# Fitting a minibinder to a DUF3291 protein

A tryptophan near the start of a helix marks the binding site on this target, a DUF3291 domain-containing protein from Actinomycetes. Beside it runs a largely hydrophobic surface bordered by arginines, which an 81-residue minibinder covers mainly with its first two helices. All structures here are predictions, and every verdict on binding is computed from them rather than measured.

Target sequence: MGGIWFTSWRPGPEPGGAAVVSVTEFAPHRPWTMIGVSLAGVALRRSWPDLEGAVGMWLWTVPGLRRPRSGSVSVWRDEEALRRFVGRPDHVRIMRAYRDRGALRSTMWRIDRLDRPAVREAARALIAGRSAWPS

Starting binder: VPLSQHSSAFQLIFLNVVAHVRAIRRARRRGDFSPDDARELRRGLKRMLVVLRHEEELAAENGLADDLDAEFSADVEDDDD

Each trial makes one change to the template, meaning the best design so far, and is compared with it.

## Trial 1: S73->D

S73->D, in the binder's strand, leaves predicted affinity about the same. The serine has no stable partner, whereas the aspartate touches target A128 and forms a salt bridge with target R130. An exposed ion pair may gain little over contact with water. The starting design remains the template.

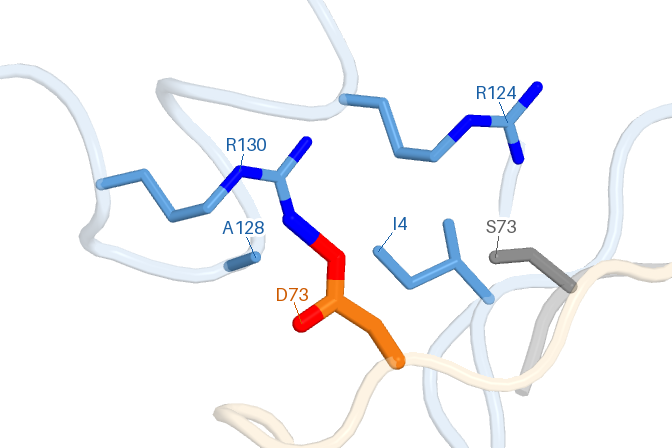
S73->D near target I4, R124, A128 and R130, with the old binder overlaid on the new pose, the old side chain gray, the new one orange and target residues blue. Throughout, dashed lines are the polar contacts of just the one model drawn; the text goes by what most predictions agree on, which may be fewer bonds.

## Trial 2: E55->W

With E55->W, in the second helix, predicted affinity falls. The glutamate rests against target V42 and pairs with target R46, while the tryptophan finds no lasting contact. The binder shifts, bringing its L45 onto target I35 but pulling its H54 and L58 off R46. The lost charge pair probably helps hold this end of the helix down.

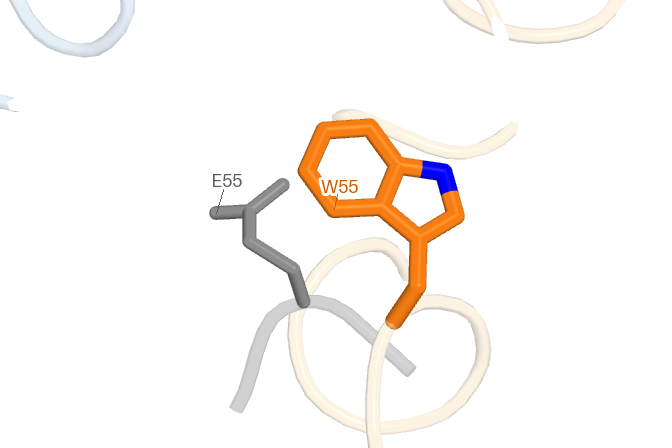
E55->W, with the old binder overlaid on the new pose and no target residue near enough to show.

## Trial 3: S8->H

S8->H, in the first helix, brings a large predicted loss. Binder S8 lies against target T7 and hydrogen-bonds to target R45 and the target's own S8, including its backbone. With histidine, the binder cannot be placed reliably. The ring is probably too large for a spot that suits a small hydroxyl.

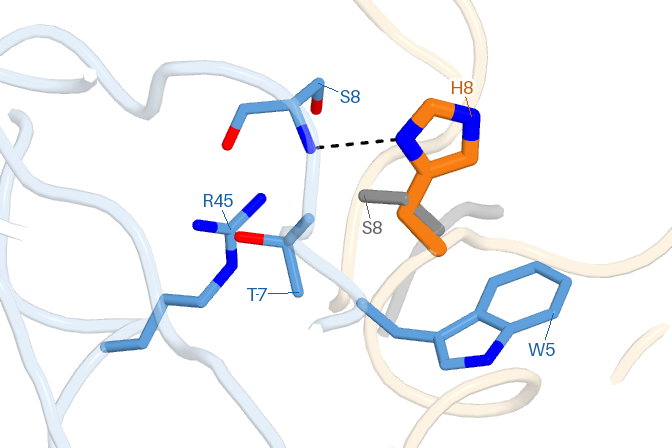
Binder S8->H beside target W5, T7, S8 and R45.

## Trial 4: I24->Y

I24->Y, late in the first helix, is expected to reduce affinity. Isoleucine sits against target W32, but tyrosine only grazes it, and a new contact between binder E40 and W32 does not compensate. A compact aliphatic group seems to fit the indole better than a long aromatic one.

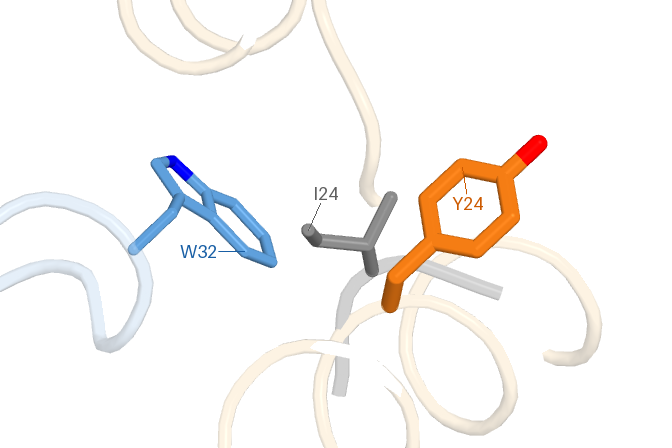
I24->Y beside target W32.

## Trial 5: D37->E

The modelled interface deteriorates sharply with D37->E, in the second helix. Aspartate forms a salt bridge with target R30 and both touches and hydrogen-bonds to target W32. Glutamate keeps the bridge and the packing but loses the hydrogen bond. The pose also moves, separating binder E40 from target T33 and binder R47 from target L39. One extra methylene appears enough to displace the helix.

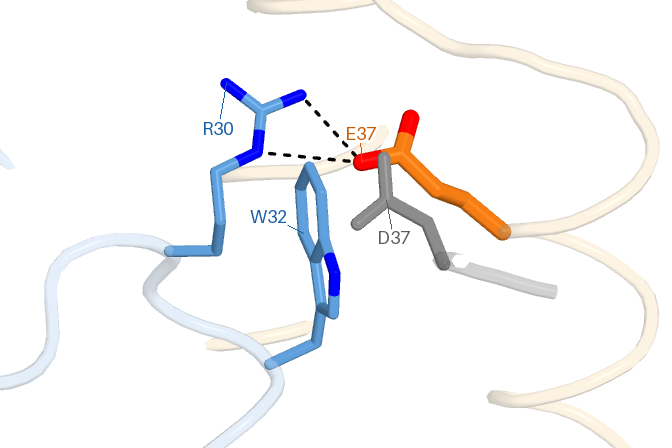
D37->E beside target R30 and W32.

## Trial 6: D37->N

D37->N is predicted to be very harmful. Asparagine is about the size of aspartate but cannot form the salt bridge with target R30, and no dependable binding arrangement emerges. Together with the previous trial, this suggests that the position needs both negative charge and short reach.

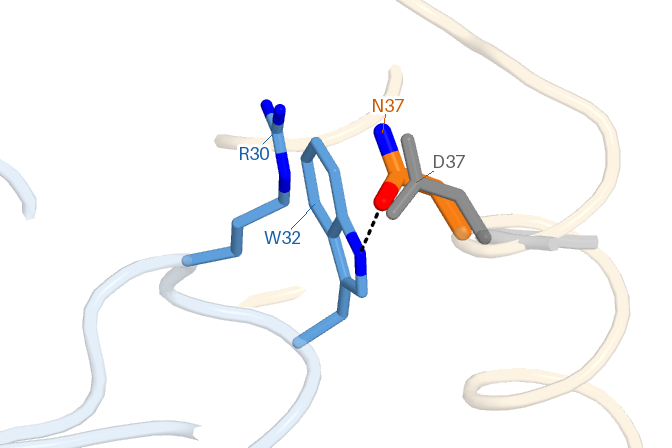
D37->N beside target R30 and W32.

## Trial 7: E77->R

E77->R, in the binder's tail, is predicted to be harmless, though no improvement. The glutamate's salt bridge with target R66 disappears, the arginine finds no regular partner, and binder R22 leaves target L65. Tolerance of a charge reversal suggests that this bridge contributes little.

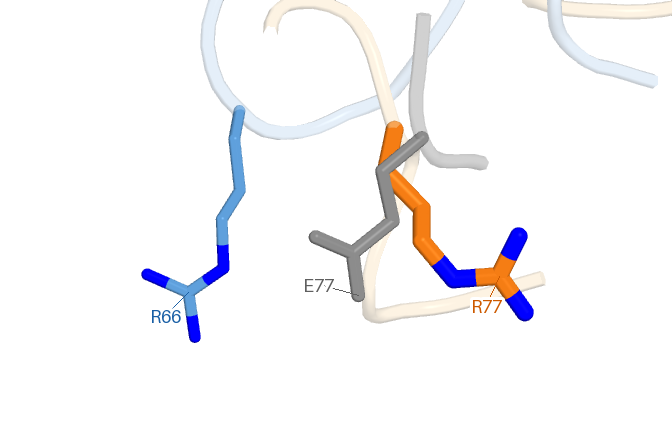
E77->R beside target R66.

## Trial 8: D79->E

Predicted affinity holds steady with D79->E, further along the tail. Aspartate lies against target L65 and R66, whereas glutamate merely brushes target A128. The same lengthening is costly at binder position 37, so the tail probably has much more freedom to rearrange.

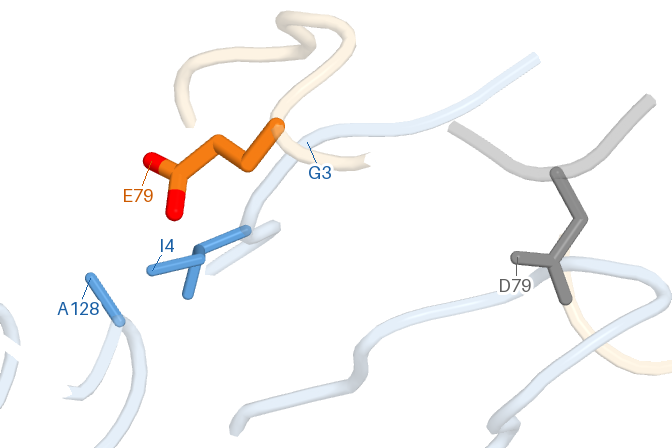
D79->E near target G3, I4 and A128, with the old binder overlaid on the new pose.

## Trial 9: S8->W

With S8->W, predicted affinity falls steeply. The hydroxyl that bonds to target S8 and R45 is gone, and the binder's placement becomes uncertain. As with histidine, crowding and lost hydrogen bonds are both plausible causes, and these variants cannot separate them.

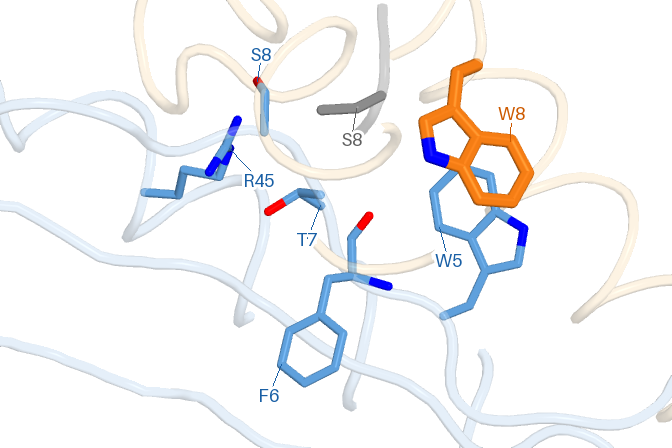
Binder S8->W near target W5, F6, T7, S8 and R45, with the variant overlaid on the earlier design's pose.

## Trial 10: S73->R

S73->R leaves the modelled interface about as good as before. Neither serine nor arginine engages the target consistently. Since either charge is tolerated without benefit, this strand position seems to matter little.

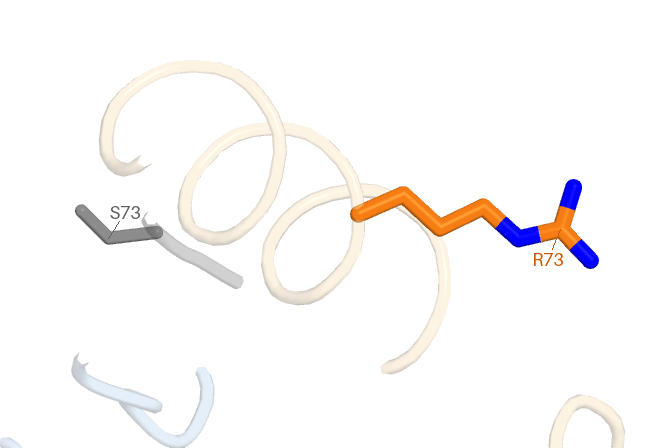
S73->R, with the old binder overlaid on the new pose and no target residue near enough to show.

## Trial 11: L15->Y

L15->Y, midway along the first helix, gives a predicted loss. Leucine touches target M1 and W5, while tyrosine keeps only W5. Binder V17 also parts from target I35, and binder L58 from target R46. The larger ring may disturb how both helices settle.

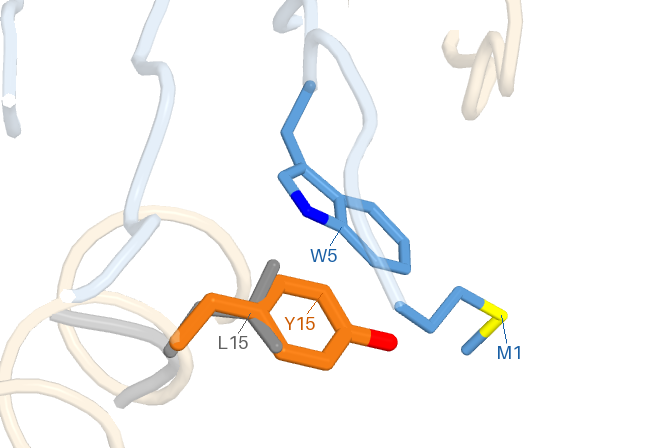
L15->Y beside target M1 and W5.

## Trial 12: E40->Q

E40->Q, in the second helix, is expected to reduce affinity. Glutamate touches and hydrogen-bonds to target T33 and forms a salt bridge with target R101. Glutamine hydrogen-bonds to both and leans on R101, while binder D36 takes over the salt bridge. The charge appears more useful at position 40 itself.

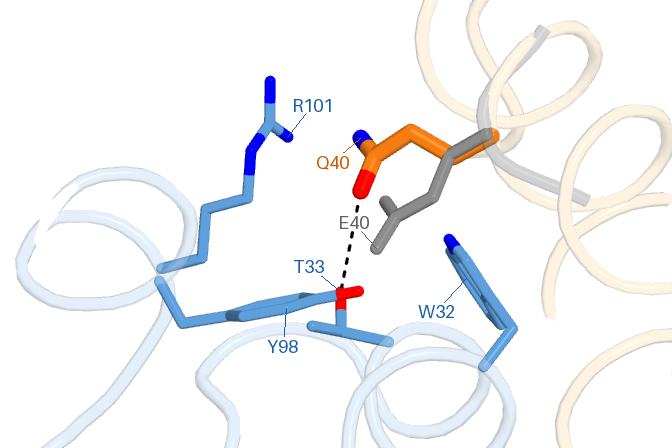
E40->Q among target W32, T33, Y98 and R101.

## Trial 13: H54->E

With H54->E, late in the second helix, predicted affinity rises. Histidine simply rests against target R46. Glutamate keeps that contact and adds a salt bridge, and the backbone of binder V51 gains a hydrogen bond to the same arginine. The added charge plausibly holds R46 in a favorable position. This variant becomes the template.

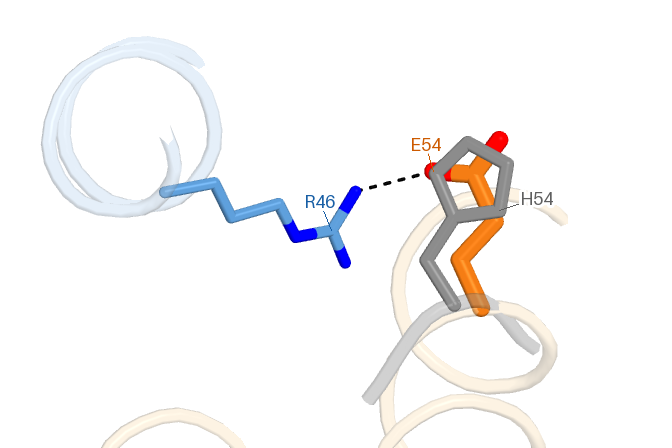
H54->E beside target R46.

## Trial 14: H20->S

H20->S, in the first helix, is expected to enhance affinity. In the current template, histidine contacts target W32 and I35, and serine does the same. Far away, binder D67 gains a hydrogen bond to target S8. A smaller residue may ease the fit, but the local contacts do not explain the gain. The template now carries H20->S + H54->E.

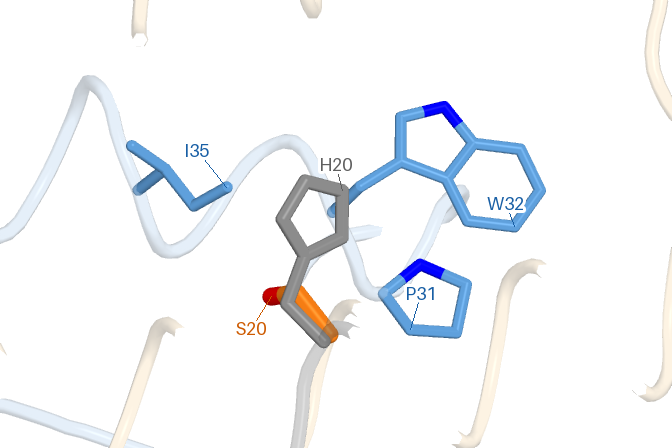
H20->S beside target P31, W32 and I35.

## Trial 15: V76->K

V76->K, in the tail, is predicted to be neutral. Neither the template's valine nor the lysine holds a target contact. Elsewhere, binder V51 trades its bond to target R46 for contact with target V42, and binder R43 nears the like-charged target R101. Binder E55 and D67 lose their links to target R46 and S8, respectively. The contacts do not explain why this costs so little, and the change is not kept.

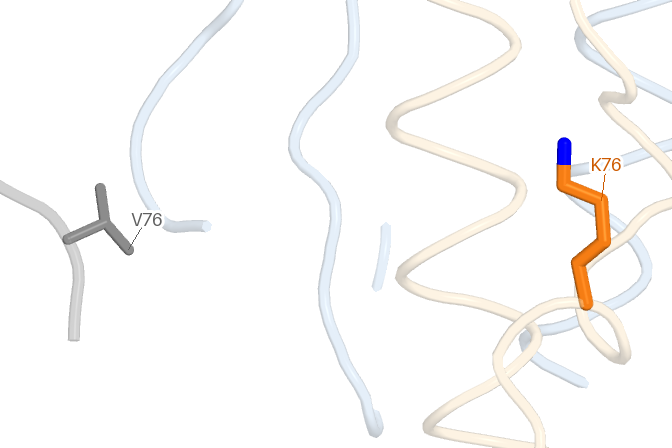
V76->K, with the old binder overlaid on the new pose and no target residue near enough to show.

## Trial 16: E40->W

The modelled interface deteriorates with E40->W. Tryptophan lies against target Y98 and R101 but gives up the hydrogen bond to target T33 and the salt bridge. Binder I13, A23 and V51 gain contacts, while binder R47 leaves target L39 and binder D66 and D67 lose their bonds to target S8. As with glutamine, the missing charge is a likely cause.

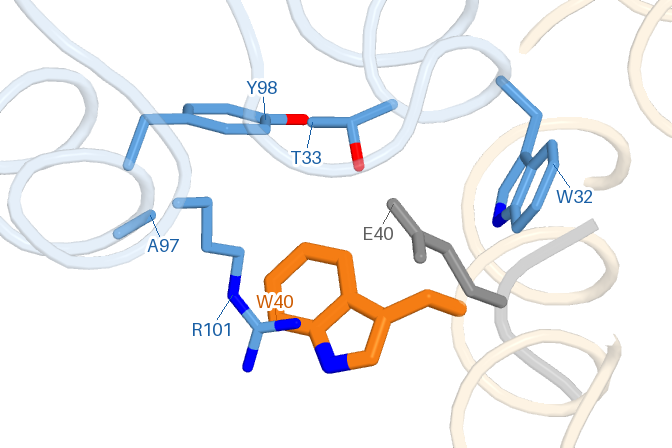
E40->W among target W32, T33, A97, Y98 and R101.

## What this target wants from a binder

The best design carries H20->S + H54->E, a large predicted gain over the start, and its interface is modelled with confidence.

Final binder: VPLSQHSSAFQLIFLNVVASVRAIRRARRRGDFSPDDARELRRGLKRMLVVLREEEELAAENGLADDLDAEFSADVEDDDD

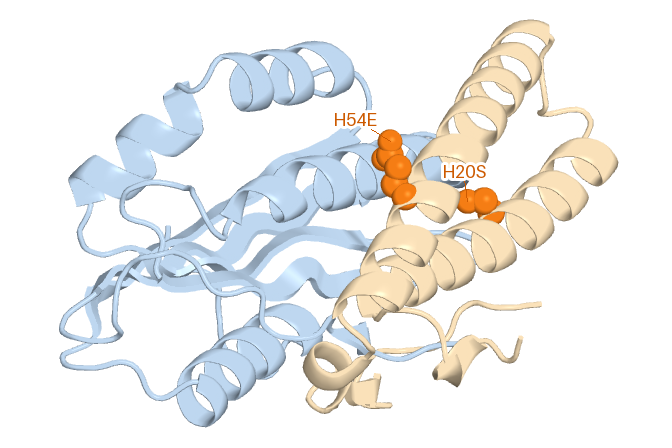
The final complex, with the target pale blue, the binder pale orange and the side chains from H20->S + H54->E as orange spheres.

The predictions favor acidic residues on the second helix facing the target's arginines: binder D37 at R30, binder E40 at R101, and binder E54 and E55 at R46. Position 37 is especially demanding, accepting neither a longer acid nor a neutral amide.

On the first helix, they favor serine over larger rings at positions 8 and 20, and aliphatic side chains over tyrosine at 15 and 24, which meet target W5 and W32. Binder L12, I13, V17 and M48 cover hydrophobic surface, and binder N16 hydrogen-bonds to target S38 and T61, although no trial tests these residues.

Binder positions 73, 76, 77 and 79 tolerate the changes tried but offer no predicted gain. What the predictions disfavor is removing the second helix's charge pairs or putting bulky aromatics where smaller side chains already fit.